Biochemist: The target is a subtilisin inhibitor-like protein from asterids.

Target sequence: MAEKNKEKELSEESPMEPLNIIGFPGHATGKTSWAEVVGLTAEEAERKIKEEMAGVQIQIVPQDAFVTMDYQSNRVRIFVDSSGKVTKPPRIG

Starting minibinder: QRRALVRRLKRGLINAARTLEENPDNPDVYEYYEAKNDDSAEYIRRMGFSAEEAEELIELLERRARRSRFYRLYRRFIRRLRRYRRRVRRQ

In silico complex, binder last:
């Protein structure tokens, strides 16, 4: 019955929100793709994505290349045609 | 050439299954592979995989689906590959 003394101490002392929930880079609102860069050059697309996602690893790949099917939360692959233009929305993974 | 692509895709599908099982409650991983399956189906069509090559992929996926909590993801992909195989056999 002696929990009354600790009740106020536990509920008031520390911030209740973990910083990891708020500080997730690149997808705080769930954004996982960049349809707006389709048709841009790879350089323009890379710049845009890096502005929105600090520390991201960018890979430029030909549109017809087969890539590994692993998932990396800090990687975005940009698929390009022979002219260096983005052919489909880049996405995290 | 195409046989090498088939082998790489089969290896990739095995690795994808492992990644899903290692991250069973992460919706970003699930959505990534949902999109990846669509990309793979398009890749298979563009590269002109034979009906036999498509059948190899279907058999692999069917074995994985049997033991997986992600069976709906596999079944959707399998259905697309079966449709592709039928189209190729009619040619």
């Amino acid at each position: 019955m002696a929990e009354k003394n600790k009740e106020k101490e536990l509920s008031e002392e520390s911030p209740m929100e973990p910083l990891n929930i708020i500080g997730f880079p690149g997808h705080a609102t769930g954004k996982t793709s960049w349809a707006e860069v389709v048709g841009l050059t790879a350089e323009e697309a890379e710049r845009k994505i890096k502005e929105e996602m600090a520390g991201v690893q960018i890979q430029i790949v030909p549109q017809d290349a087969f890539v590994t099917m692993d998932y990396q939360s800090n990687r975005v692959r940009i698929f390009v045609d022979s002219s260096g233009k983005v052919t489909k929305p880049p996405r995290i993974g | 050439q195409r046989r090498a692509l088939v082998r790489r895709l089969k290896r990739g599908l095995i690795n994808a299954a492992r990644t899903l099982e290692e991250n069973p409650d992460n919706p970003d991983v699930y959505e990534y592979y949902e999109a990846k399956n669509d990309d793979s189906a398009e890749y298979i069509r563009r590269m002109g995989f034979s009906a036999e090559e498509a059948e190899e992929l279907i058999e692999l996926l069917e074995r994985r689906a049997r033991r997986s909590r992600f069976y709906r993801l596999y079944r959707r992909f399998i259905r697309r590959l079966r449709r592709y195989r039928r189209r190729v056999r009619r040619q």

Structural biologist: All the structures and binding effects here come from computation rather than measurement.

Biochemist: What does N15V do to the starting design?

Structural biologist: It is predicted to bind much better. Asn15, in the binder's first helix, has no stable contact with the target, whereas Val15 rests against target Asp70. Valine probably adds buried surface without polar groups that need partners. The swap is kept.

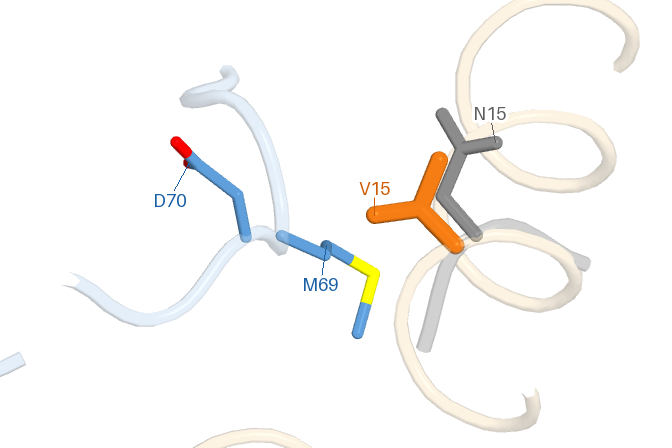
N15V near target Met69 and Asp70, with the old side chain gray, the new one orange and target residues blue. Only one of the repeated predictions is pictured each time, with dashes for its possible hydrogen bonds; the description keeps to bonds found in a majority of the models.

Biochemist: And S40M, added to that?

Structural biologist: It is expected to hurt. Ser40, in helix 2, only grazes target Met69. Methionine packs against it, but binder Arg46 loses its salt bridge to target Asp64. The extra bulk may disturb how the helix sits.

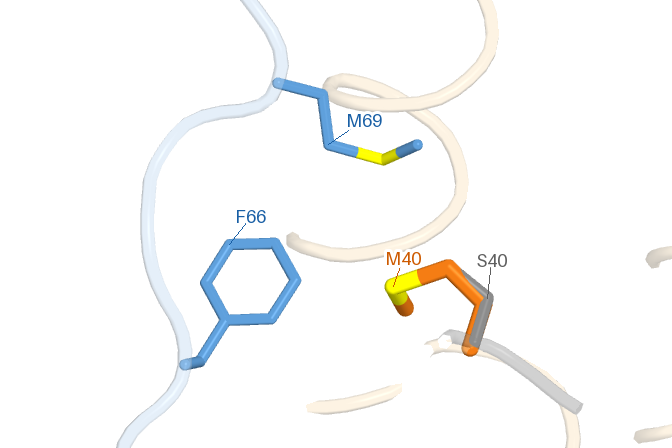
S40M near target Phe66 and Met69.

Biochemist: How does D28E compare with the best design so far?

Structural biologist: It is computed to be unfavorable. Asp28, in helix 2, hardly reaches target Thr32 and Tyr71, while the longer glutamate lies against Thr32 and hydrogen-bonds to Tyr71. Those added contacts don't explain the loss.

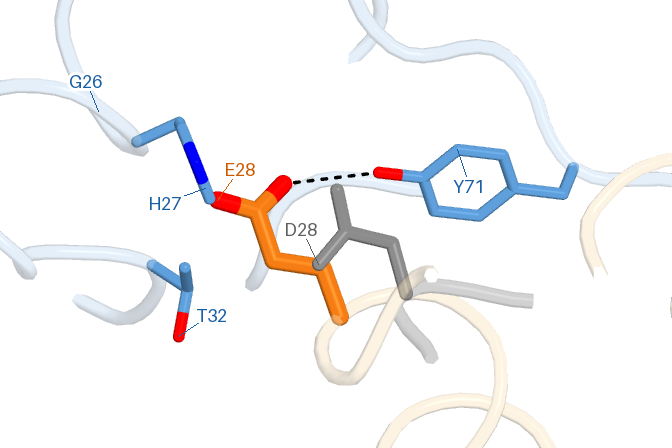
D28E near target His27, Thr32 and Tyr71.

Biochemist: What about A16I+D28L?

Structural biologist: The modelled interface deteriorates sharply, and the binder can't be placed reliably. Ala16, in helix 1, just brushes target Met69, as Asp28 does Thr32 and Tyr71. A branched isoleucine might crowd that spot, but this mutant can't separate the two swaps.

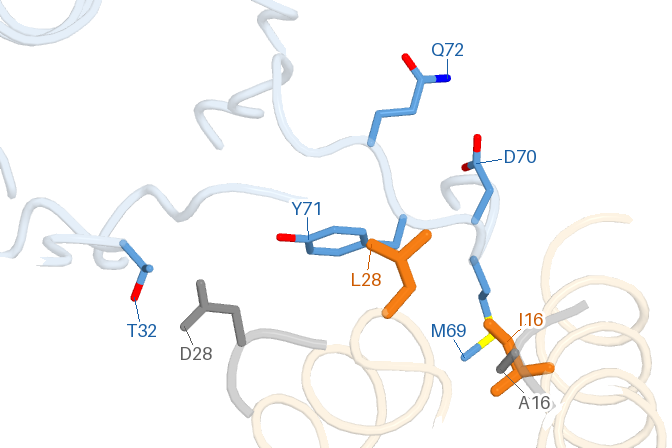
A16I+D28L laid onto the earlier pose, near target Thr32, Met69 and Tyr71.

Biochemist: What happens with Y32I+R46Q?

Structural biologist: That mutant is predicted to bind far worse, with no dependable docking. Both positions are in helix 2. Tyr32 hydrogen-bonds to the target's Asp70 backbone and Arg77, and lies against its Tyr71, Arg91 and Gly93. Arg46 pairs with target Asp64. Isoleucine lacks the ring and hydroxyl, and glutamine the charge, so either could be responsible.

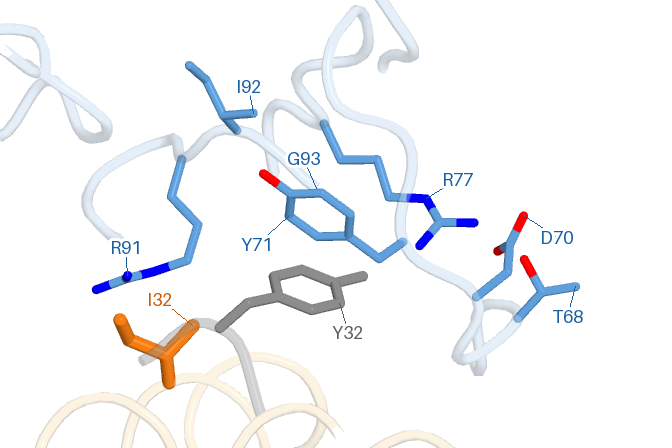
Y32I laid onto the earlier pose, near target Asp70, Tyr71, Arg77 and Arg91.

Biochemist: And Y33R?

Structural biologist: It is expected to reduce affinity greatly, and the binder's position becomes uncertain. Tyr33, in helix 2, presses against target Met69 and hydrogen-bonds to its backbone. A flexible, charged arginine presumably can't reproduce that fit of ring and hydroxyl.

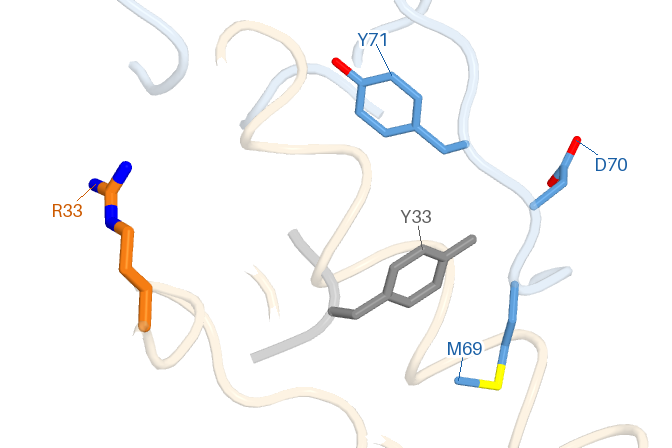
Y33R laid onto the earlier pose, near target Met69, Asp70 and Tyr71.

Biochemist: How does A35E+R75Q fare?

Structural biologist: The modelled interface improves. In helix 2, Ala35 touches target Arg91, whereas Glu35 forms a salt bridge with target Lys88. Binder Asp28 also gains a backbone hydrogen bond to Arg91, and Tyr32 settles against target Asp70, although binder Lys36 now sits near the like-charged Lys88. Position 75, in the binder's fourth helix, has no lasting contact before or after. An acid facing this basic patch is the likely reason, though it isn't isolated. Both swaps join N15V in the best design so far.

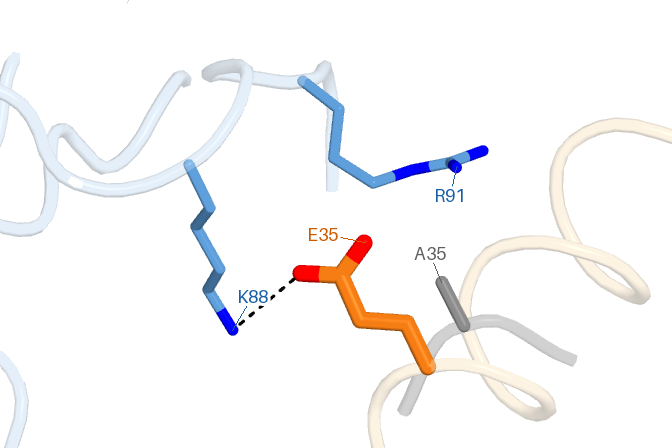
A35E near target Lys88 and Arg91.

Biochemist: From there, what does K36I+S40M do?

Structural biologist: It is computed to be strongly unfavorable. Lys36, in helix 2, lies near the target's positive Arg77 and Lys88. Isoleucine removes that apparent repulsion, and both new side chains contact target Met69. However, the binder shifts and Glu35 loses its bridge to Lys88, perhaps because Met69 is crowded.

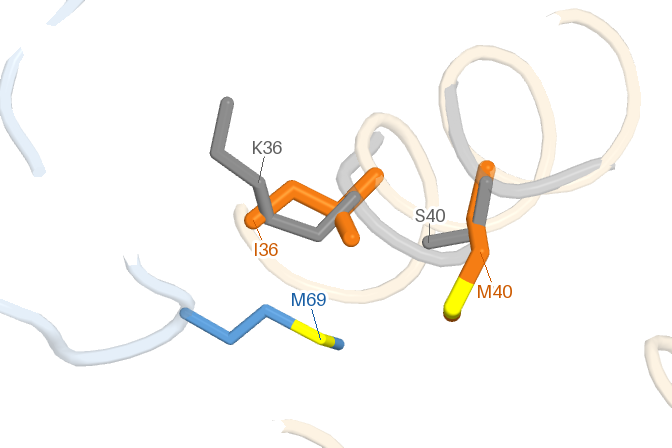
K36I+S40M near target Met69, with the old binder laid onto the new pose.

Biochemist: And D28L+Y43I?

Structural biologist: Predicted binding is about the same, so neither swap is kept. Leu28 retains the backbone hydrogen bond to target Arg91 and adds packing against target His27 and Thr32. In helix 2, Ile43 meets target Phe66 as tyrosine does, and binder Leu5 joins in. Leucine seems tolerable at 28, which casts suspicion on A16I earlier, although the background differs.

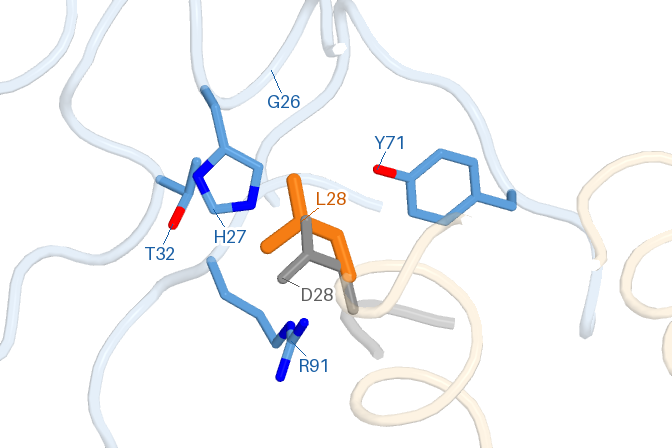
D28L near target His27, Thr32 and Arg91.

Biochemist: What about R8Y+R46N?

Structural biologist: The pair is expected to hurt badly. In helix 1, Tyr8 leans on target Phe66 just as Arg8 does. Short, neutral Asn46 gives up the arginine's packing and salt bridge with target Asp64, while binder Glu35 gains contact with target Arg91. The missing bridge is a plausible cause, but Tyr8 may contribute.

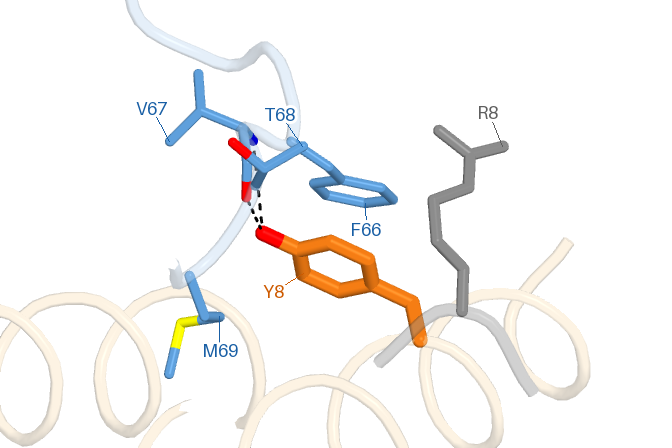
R8Y near target Phe66, Val67 and Met69.

Biochemist: What does K36I do alone?

Structural biologist: It is predicted to bind much worse. Ile36 packs against target Met69, while binder Tyr33 loses both its packing and its hydrogen bond there. Isoleucine seems to displace a more valuable contact, outweighing any relief from removing a positive charge near target Arg77 and Lys88.

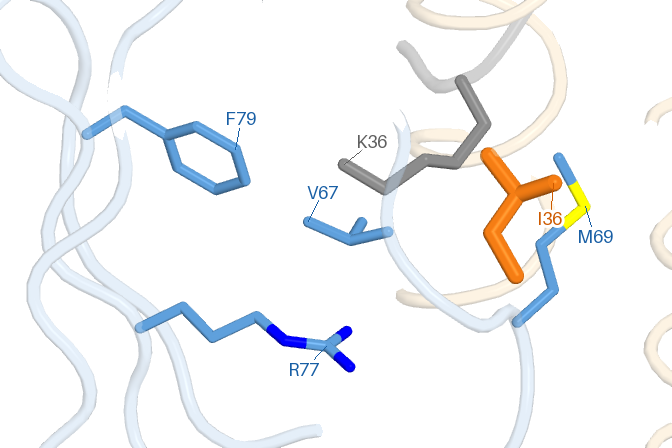
K36I near target Met69, Arg77 and Phe79.

Biochemist: And S40M+A41V?

Structural biologist: The modelled interface deteriorates markedly. Met40 reaches target Phe66 and Met69, but binder Leu13 loses hold of Met69, and Lys36 is no longer near target Lys88. Position 41, in helix 2, makes no consistent contact as either residue, so the contacts don't explain why the drop is so large.

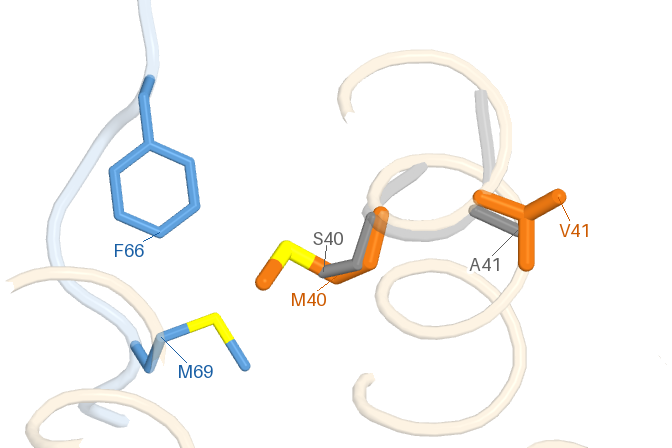
S40M+A41V near target Phe66 and Met69, with the old binder laid onto the new pose.

Biochemist: How about I14R+S40M?

Structural biologist: It is expected to reduce affinity. Position 14, in helix 1, stays out of regular contact either way. Met40 again meets target Met69 as Leu13 lets go of it. Binder Glu35 gains packing on target Arg91 and Lys36 moves away from Lys88, apparently without compensating.

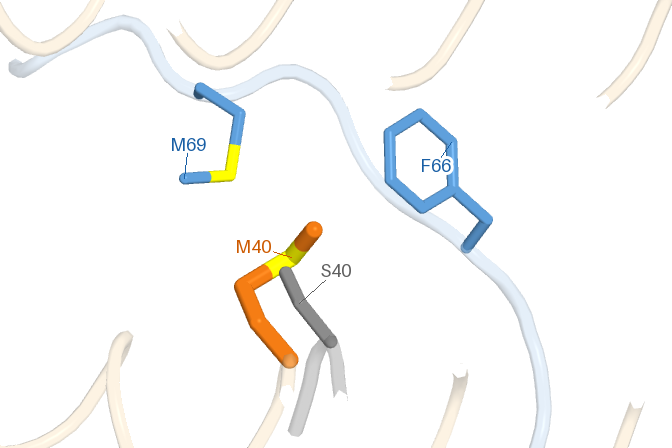
S40M near target Phe66 and Met69.

Biochemist: And S40M alone, on the best design so far?

Structural biologist: That is computed to be unfavorable. The same exchange appears, with Met40 gaining target Met69 and Leu13 losing it, while Lys36 again parts from target Lys88. Methionine is enough to cause this, suggesting that the small serine leaves room for neighboring contacts.

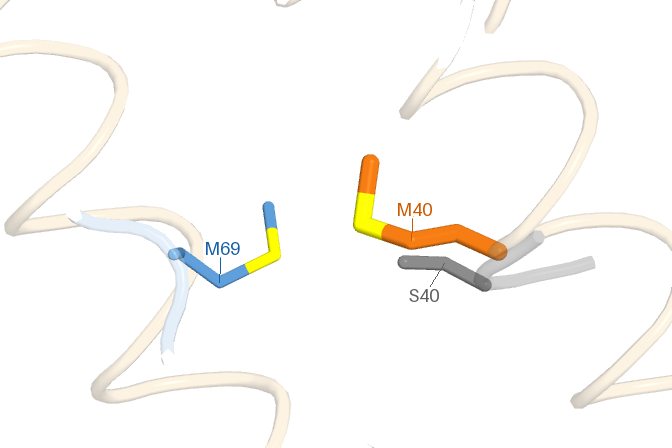
S40M near target Met69.

Biochemist: What happens with R8Q+S40M?

Structural biologist: The mutant is predicted to bind worse. Gln8 still touches target Phe66, and Met40 contacts both Phe66 and Met69. Binder Arg46 loses its bridge to target Asp64, and Lys36 leaves the vicinity of Lys88. Added packing again coincides with a loss elsewhere, though either swap may contribute.

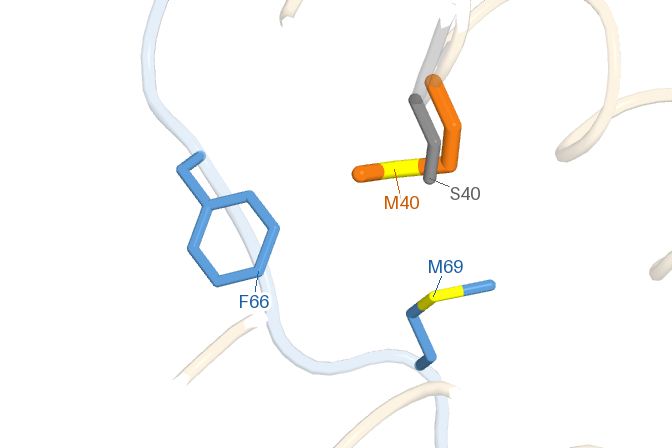
S40M near target Phe66 and Met69, with the old binder laid onto the new pose.

Biochemist: And R8Q by itself?

Structural biologist: It is expected to hurt. Glutamine keeps the contact with target Phe66, and the only other change is that binder Lys36 is no longer close to target Lys88. That doesn't account for the result. Arginine's longer, charged side chain may suit the aromatic ring better.

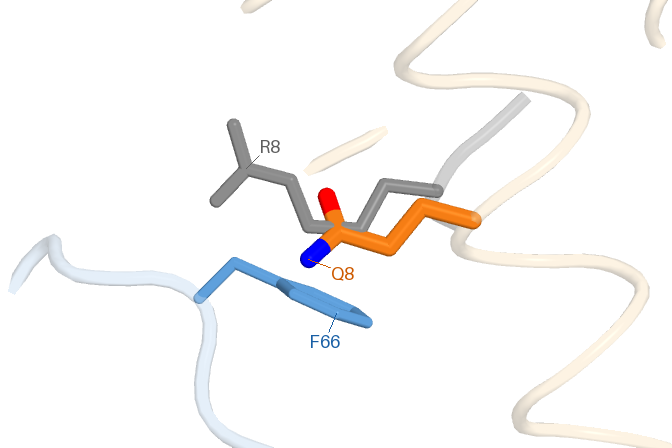
R8Q near target Phe66.

Biochemist: What does Y33W do?

Structural biologist: It is computed to be highly unfavorable, with no trustworthy binding arrangement. Tryptophan is aromatic, but it is bulkier than tyrosine and lacks the hydroxyl for the target's Met69 backbone. Together with Y33R, this suggests that the site needs tyrosine's particular shape and hydrogen bonding.

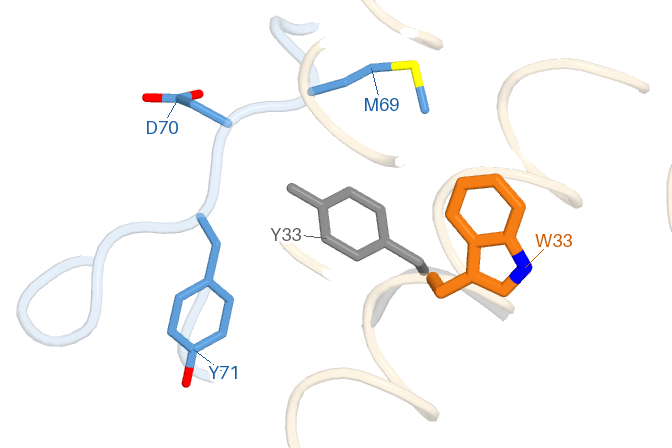
Y33W laid onto the earlier pose, near target Met69, Asp70 and Tyr71.

Biochemist: Which design is best overall?

Structural biologist: The one carrying N15V+A35E+R75Q. It is predicted to bind far better than the start, with a confidently modelled interface.

Final sequence: QRRALVRRLKRGLIVAARTLEENPDNPDVYEYYEEKNDDSAEYIRRMGFSAEEAEELIELLERRARRSRFYRLYQRFIRRLRRYRRRVRRQ

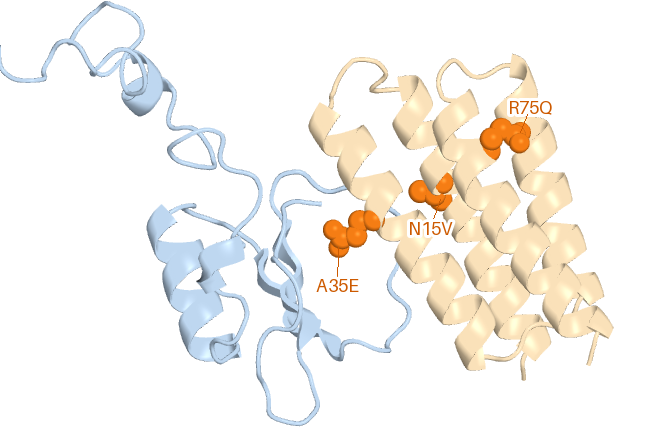
The final complex, with the target pale blue, the binder pale orange and side chains that differ from the start as orange spheres.

Biochemist: So what does this target want from a binder?

Structural biologist: The predictions favor close packing along the target loop from Phe66 to Tyr71. Binder Arg8, Leu9 and Tyr43 cover Phe66, Leu13 and Tyr33 hold Met69, and Val29 meets Tyr71. A small nonpolar valine at 15 suits the contact with Asp70. Tyrosines at 32 and 33 combine packing with hydrogen bonds to the loop's backbone, with the clearer evidence for 33.

Around that core, they favor complementary charges: binder Glu31 against target Arg91, Glu35 and Asp39 against Lys88, and Arg46 against Asp64. Positions 28 and 43 appear more forgiving, at least when changed together to leucine and isoleucine.

They disfavor replacing Tyr33, glutamine at 8 and glutamate at 28. They also argue against adding hydrophobic bulk around target Met69, such as isoleucine at 36 or methionine at 40, where new packing tends to cost existing contacts.